# Mutations in a minibinder against tetratricopeptide repeat protein 9A

The starting design was a 67-residue minibinder that laid two helices against a largely helical surface of tetratricopeptide repeat protein 9A.

Target sequence: GLRPPAGDGERASRGASPAGAPNPGRLSEEQSKTVEAIEIDCYNSLAACLLQAELVNYERVKEYCLKVLKKEGENFKALYRSGVAFYHLGDYDKALYYLKEARTRQPTDTNVIRYIQLTEMKLSRCSQREKEAM

Starting binder sequence: MPDPDDDDDDSRSSAEAERLAFEGMEDLVESILRRLRRGEDEDEADEFIARLRRFFKKYEDEFERRQ

Here is the predicted structure of the unmutated complex.
């Protein structure tokens, strides 16, 4: 018979660990990616829930968002919420950094645009106060 | 002369319940993540995550009702 495409149909390269291989204490690459996705979902959900509270703990929001960004640096929600948290914590330089990163991912998001404007106003007033306090 | 502490008893009880629910959720998440990182049972992990997502959804729905 004519040559089957040796690289396409047959090999799917079964060199990866078989599913369900017993290896206590060590995760396969696919298992690690699944755990990582679950971690990201959990931390994003916790941050979203904290932001809905009557009194928001922005330090805790920041902590969860940064855990997400350690694993998925372009995650829009975590970038945006990090910026919001830093803004309310008074770290406007970091707030602006994360908000601009979020804008790169979703340039038309009105909440991101609003927080950039708020942050830039805060930074402008800080700079003007420094000049006047000479 | 209104005293805010007297007027806030129900609000404080609701806010404290909210805080305790958050702490419970955080503890549950960390417990589940700890087990997952040790490779302890991917199938139970999916069940735990599904329970956790229903809990988050219920909590989010309560906030929307208060809005």
């Amino acid at each position: 018979g004519l040559r089957p495409p040796a690289g396409d149909g047959e090999r799917a390269s079964r060199g990866a660990s078989p599913a369900g291989a017993p290896n206590p204490g060590r995760l396969s690459e696919e298992q690690s990616k699944t755990v990582e996705a679950i971690e990201i979902d959990c931390y994003n959900s916790l941050a979203a829930c904290l932001l809905q509270a009557e009194l928001v703990n922005y330090e805790r929001v920041k902590e969860y968002c940064l855990k997400v960004l350690k694993k998925e640096g372009e995650n829009f929600k975590a970038l945006y919420r990090s910026g919001v948290a830093f803004y309310h914590l008074g770290d406007y330089d970091k707030a602006l950094y994360y908000l601009k990163e979020a804008r790169t991912r979703q340039p038309t998001d009105t909440n991101v645009i609003r927080y950039i404007q708020l942050t830039e106003m805060k930074l402008s007033r800080c700079s003007q106060r420094e000049k006047e306090a000479m | 002369m209104p005293d805010p502490d007297d007027d806030d008893d129900d609000s404080r009880s609701s806010a404290e319940a909210e805080r305790l629910a958050f702490e419970g959720m955080e503890d549950l998440v960390e417990s589940i993540l700890r087990r997952l990182r040790r490779g302890e049972d991917e199938d139970e992990a999916d069940e735990f995550i599904a329970r956790l997502r229903r809990f988050f959804k219920k909590y989010e729905d309560e906030f929307e009702r208060r809005q």

Every structure and binding outcome described here came from computation, and none was measured.

On the binder's first helix, Phe22, Val29, Leu33 and Leu36 formed a hydrophobic stripe reaching from target Leu50 to Val35. Alongside it, binder Glu26 and Arg37 formed salt bridges with target Arg60 and Glu39, respectively. The second helix placed Phe56 against target Ser45, Leu46 and Cys49, and paired Arg53 with target Asp41. Each candidate was built on, and compared with, the best design so far, termed the template.

## F22L

F22L in the binder produced tighter predicted binding than the starting template. Phe22 had rested against target Cys49 and Leu50, whereas leucine touched only Leu50. A smaller aliphatic side chain may have fitted this hydrophobic patch more comfortably than a rigid ring. The mutation was carried forward.

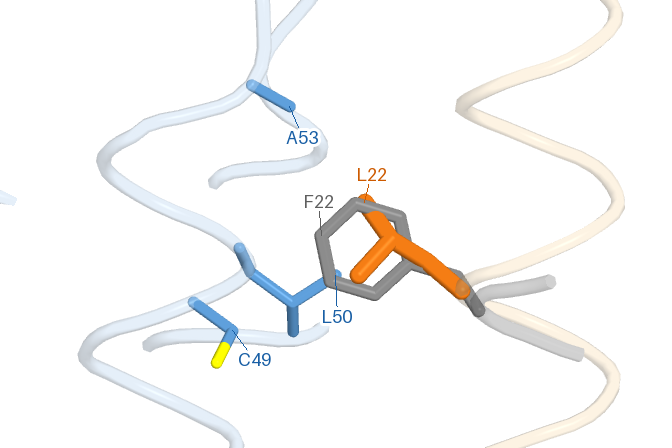
F22L near target Cys49, Leu50 and Ala53, with the old side chain in gray, the new one in orange and target residues in blue. Each close-up shows one of several predicted models, with close polar atoms joined by dashes; only those that persist from model to model count as bonds in the text.

## F56Y

In the F56Y candidate, predicted recognition of the target was poorer. Tyrosine kept the contact with target Cys49 but exchanged Ser45 and Leu46 for Ala48, while binder Leu52 picked up Ser45. The added hydroxyl, costly to bury without a partner, may have displaced the ring. The template kept Phe56.

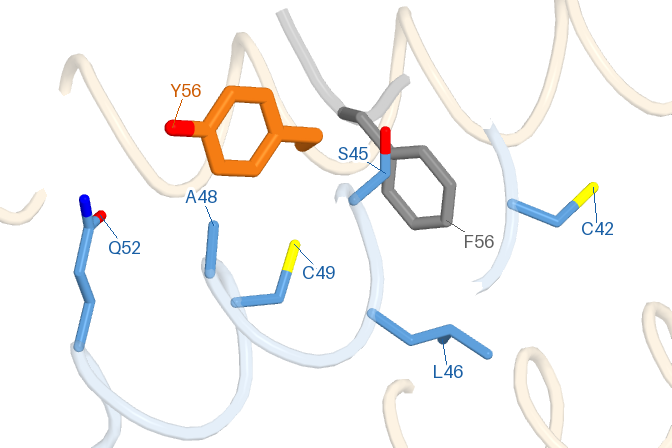
F56Y among target Ser45, Leu46, Ala48 and Cys49.

## E40R and E64L

When E40R and E64L were introduced together, predicted binding weakened greatly, and the binder could not be placed reliably. Neither Glu40 in the binder's loop nor Glu64 on its second helix had made steady contact with the target, so contacts did not explain the loss. Both mutations were discarded.

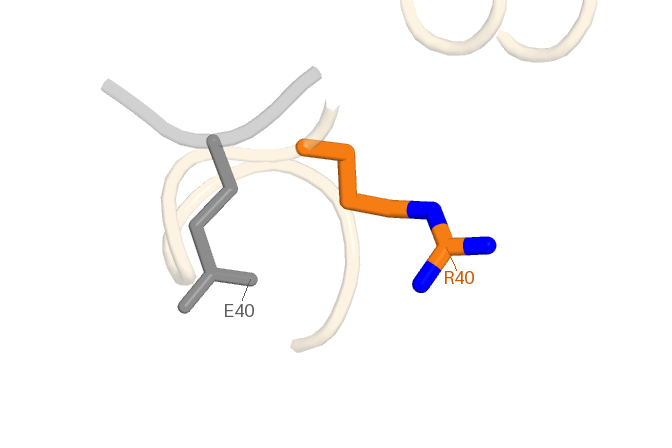
E40R overlaid on the template's pose, with no target residue close enough to draw.

## A45F

Compared with the template, A45F produced roughly equivalent predicted binding. Neither alanine nor phenylalanine at this second-helix position engaged the target steadily. Elsewhere, binder Met25, Arg37 and Phe56 gained packing against target Cys49, Glu39 and Cys42, respectively, while binder Leu36 left target Ile38. The template was unchanged.

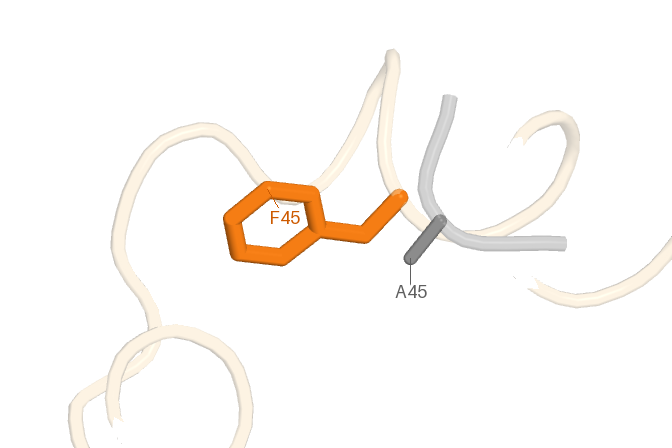
A45F, with no target residue within drawing distance.

## R35A and E64L

In the candidate carrying R35A and E64L, modelled recognition was far poorer. Neither position had a steady target contact before or after. Binder Phe56 lost target Cys49 and binder Tyr59 lost target Gln52, although binder Glu42 gained packing and a hydrogen bond with target Gln31. The effect appeared indirect and could not be assigned to either mutation. Neither was kept.

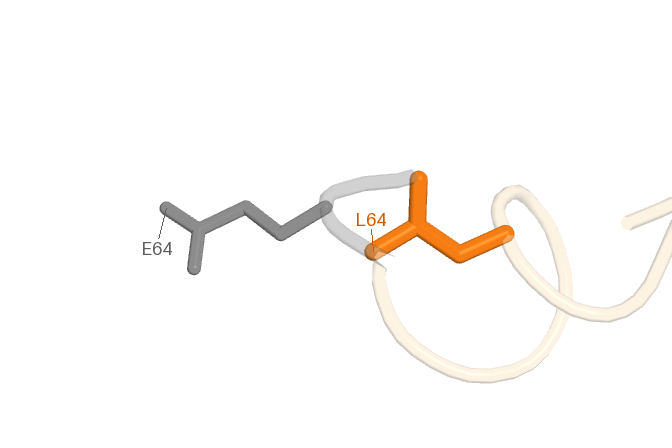
E64L, with the old binder overlaid on the new pose and no target residue near enough to draw.

## S14A

With S14A introduced, predicted binding stayed about the same. Position 14, on the binder's first helix, had no lasting target contact as either serine or alanine, so removing the hydroxyl presumably cost the interface little. Ser14 was retained.

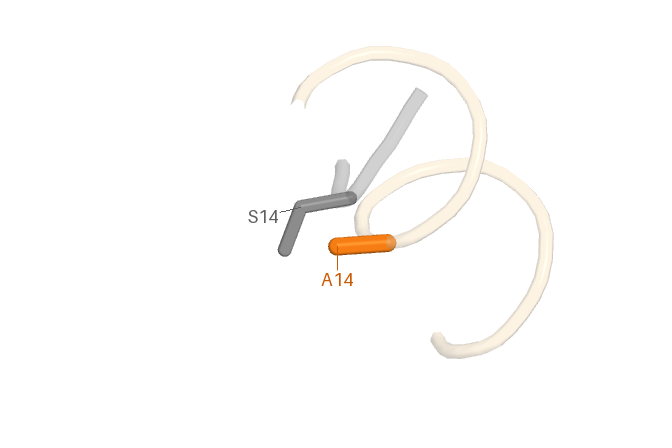
S14A, with no target residue close enough to show.

## E26R and E30L

Together, E26R and E30L produced much looser predicted binding than the template, with no dependable pose. Binder Glu26 had formed a salt bridge with target Arg60 and a hydrogen bond with Tyr64, and binder Glu30 had hydrogen-bonded to target Tyr43. In that arrangement, arginine would face a like charge and the leucine side chain could accept no hydrogen bond. Either change could have contributed, and both were dropped.

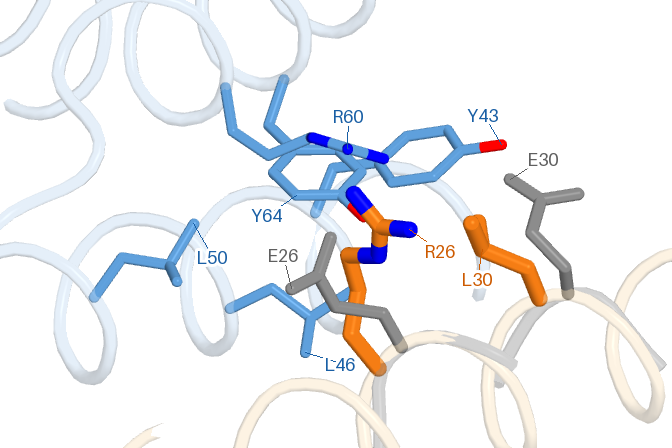
E26R and E30L overlaid on the template's pose, near target Tyr43, Arg60 and Tyr64.

## R53Y

In the R53Y candidate, computed recognition of the target was poorer. Tyrosine lay against target Asp41, but the salt bridge made by arginine was gone, and binder Leu36 lost contact with target Ile38. A neutral ring apparently could not replace a positive charge beside this carboxylate. Arg53 stayed.

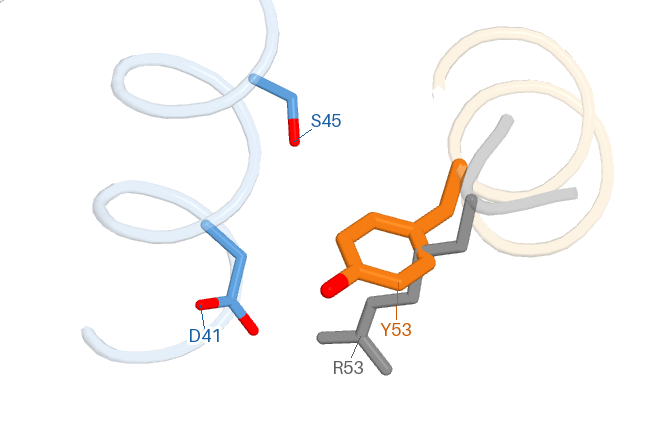
R53Y beside target Asp41 and Ser45.

## Y59Q

When Y59Q was introduced, predicted binding changed little. In the template, Tyr59 lay against target Cys49 and Gln52, and glutamine preserved only the Cys49 contact. The aromatic ring therefore seemed dispensable, though its replacement offered no clear gain and was not adopted.

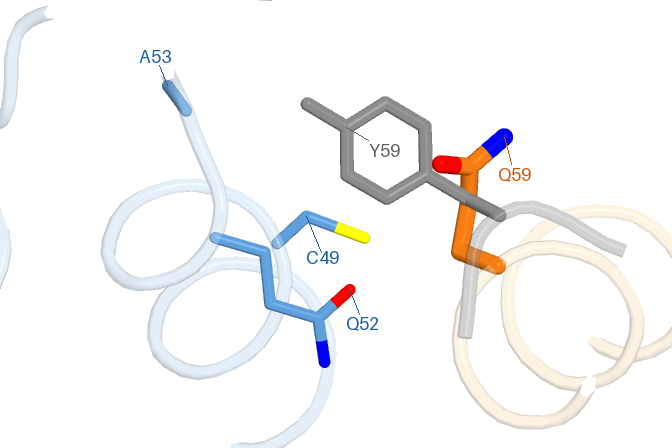
Y59Q near target Cys49, Gln52 and Ala53.

## E26I

Relative to the template, E26I produced far looser predicted binding, and the binder's placement became uncertain. Isoleucine could reproduce neither the salt bridge to target Arg60 nor the hydrogen bond to Tyr64. Because it introduced no repelling charge, the result suggested that losing the glutamate was damaging in itself. Glu26 was kept.

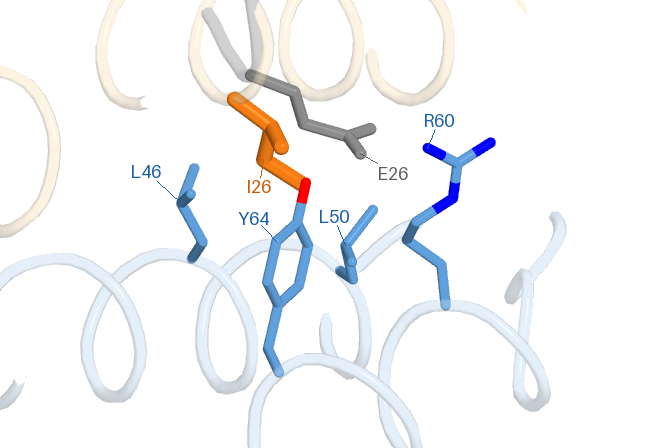
E26I overlaid on the template's pose, among target Leu46, Leu50, Arg60 and Tyr64.

## Y59E

In the Y59E candidate, predicted recognition remained essentially intact. Glutamate gave up the tyrosine's contact with target Cys49 and only grazed Gln52. Taken with Y59Q, this suggested that position 59 contributed little despite touching the target. The template retained tyrosine.

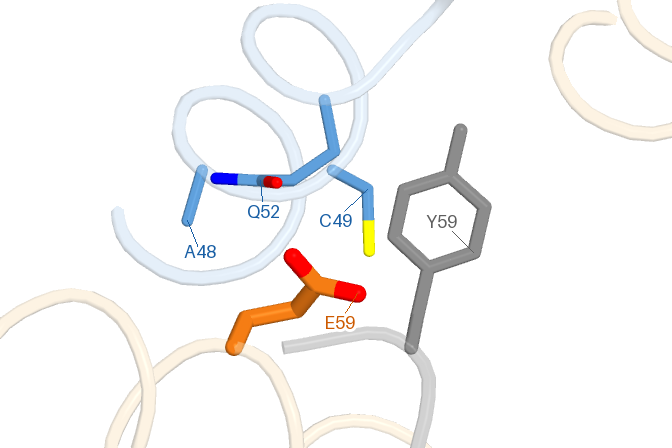
Y59E near target Ala48, Cys49 and Gln52, with the old binder overlaid on the new pose.

## E18V

On introduction of E18V, predicted binding weakened sharply, and no reliable pose emerged. Binder Glu18 had rested on target Ala53 and hydrogen-bonded to the backbone of Glu54, despite that residue's like charge. Valine could not make this side-chain bond, and its β-branching is less favorable in a helix. Either cost may have outweighed any relief of repulsion. The mutation was rejected.

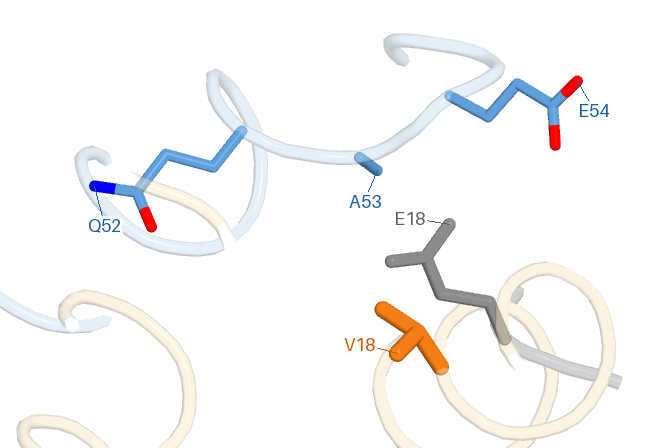
E18V overlaid on the template's pose, beside target Gln52, Ala53 and Glu54.

## E18I and L36K

E18I with L36K produced much looser computed binding than the template and left the pose unresolved. Isoleucine, like valine, lacked the carboxylate that had bonded to the backbone of target Glu54. Lysine added a charge where binder Leu36 had met the hydrophobic target residues Val35 and Ile38. The two effects were not separated, and neither mutation was kept.

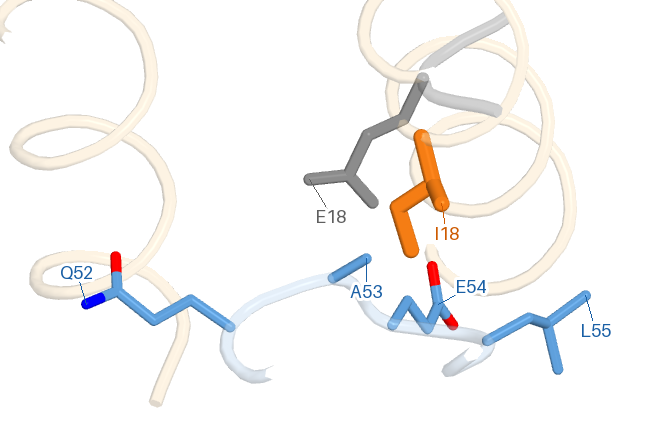
E18I overlaid on the template's pose, near target Gln52, Ala53, Glu54 and Leu55.

## L33I and F56A

In the candidate combining L33I and F56A, predicted recognition was poorer. Binder Ile33 kept target Glu39 and Tyr43 but lost Cys42, while binder Ala56 kept target Ser45 but lost Leu46 and Cys49. Binder Arg37 also lost its hydrogen bond to target Tyr43 and approached the like charge of Lys71.

New contacts from binder Met25 to target Leu46 and from binder Arg66 to target Gln52 evidently did not compensate. Thinner central packing was a plausible cause, although neither mutation was tested alone. The template stood.

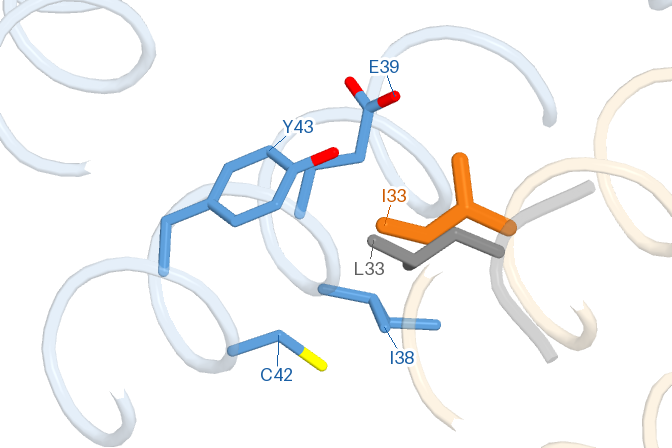
L33I among target Ile38, Glu39, Cys42 and Tyr43.

## A45F and F56I

When A45F and F56I were introduced together, predicted binding improved greatly, and the pose shifted. Whereas Phe56 had covered target Ser45, Leu46 and Cys49, Ile56 sat against Ile38, Asp41 and Cys42. Binder Phe45 reached target Leu27, Gln31 and Val35, where alanine had made no steady contact. Binder Glu30, Leu52 and Phe55 gained packing against target Tyr43, Ile38 and Cys42, respectively. In exchange, binder Leu36 left target Ile38, and binder Arg37 lost its hydrogen bond to target Tyr43.

A45F alone had been neutral, so the gain appeared to require F56I. The smaller side chain may have let the second helix reseat and bring Phe45 onto a largely hydrophobic patch, but F56I was not examined alone. Both mutations entered the template.

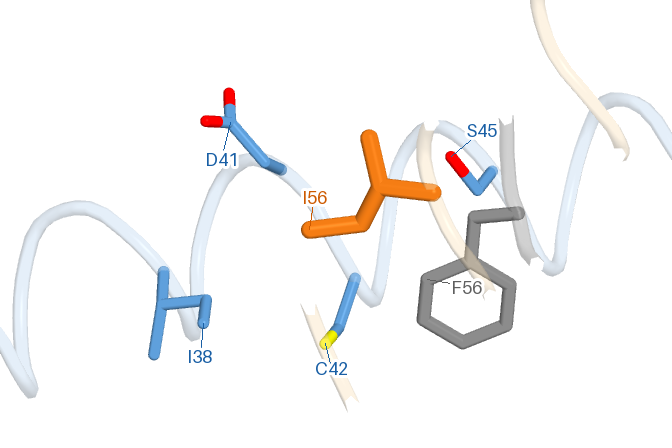
F56I near target Ile38, Asp41, Cys42 and Ser45, with the old binder overlaid on the new pose.

## E64L

Compared with the new template, E64L produced about equivalent predicted binding. Glu64 had no steady target contact, and leucine only brushed target Lys77 and Arg81. Because the template had changed, this did not establish that E40R and R35A caused the earlier losses. The mutation was not adopted.

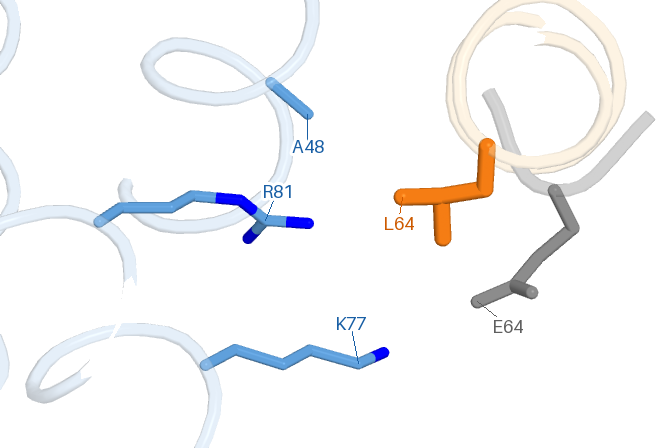
E64L near target Ala48, Lys77 and Arg81.

## P2S and E60K

In the candidate carrying P2S and E60K, modelled recognition was essentially intact. Binder position 2 had no steady target contact in either form. Binder Glu60 had only a marginal contact with target Lys77, which lysine lost at little apparent cost. Neither mutation was carried forward.

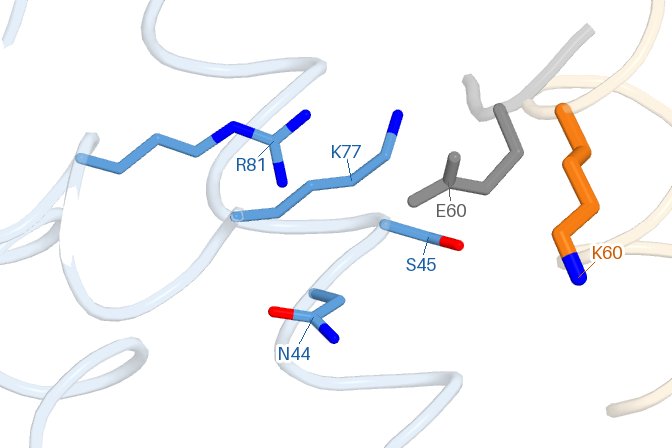
E60K near target Asn44, Ser45, Lys77 and Arg81.

## Final design and target preferences

The best design carried F22L, A45F and F56I. It had a confidently modelled interface and was predicted to bind far better than the starting design.

Final binder sequence: MPDPDDDDDDSRSSAEAERLALEGMEDLVESILRRLRRGEDEDEFDEFIARLRRFIKKYEDEFERRQ

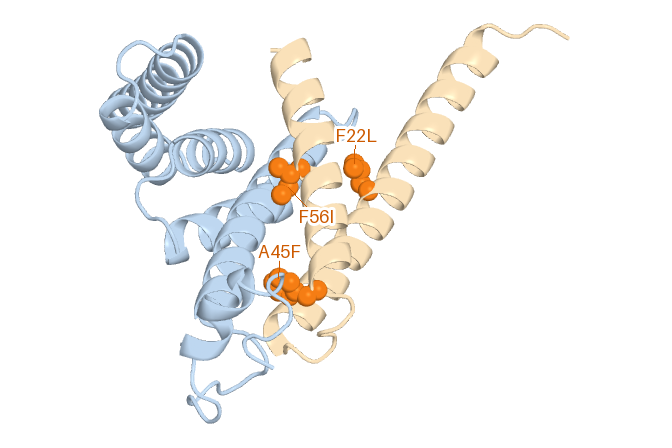
The final complex, with the target in pale blue, the binder in pale orange and side chains that differ from the start as orange spheres.

The predictions favored a hydrophobic binder face covering target Val35, Ile38, Cys42, Leu46 and Leu50. Leu22, Val29, Leu33 and Leu36 supplied it from the first helix, and Phe45, Ile49, Leu52, Phe55 and Ile56 from the second, although several of these were never varied. Fit appeared to matter more than bulk: leucine was preferred to phenylalanine at 22, and a ring at 45 engaged the target only when accompanied by Ile56.

Around this face, the predictions favored glutamate at 18 for the backbone of target Glu54, and at 26 for target Arg60 and Tyr64. Binder Glu30 and Arg37 added polar contacts with target Tyr43 and Glu39. Arginine was preferred to tyrosine at 53, although its salt bridge was absent from the final pose. Positions 2, 14, 59 and 60 tolerated the substitutions tried. The clearest changes to avoid were β-branched hydrophobic residues at 18 or 26 and, at least in the earlier pose, tyrosine at 53 or 56.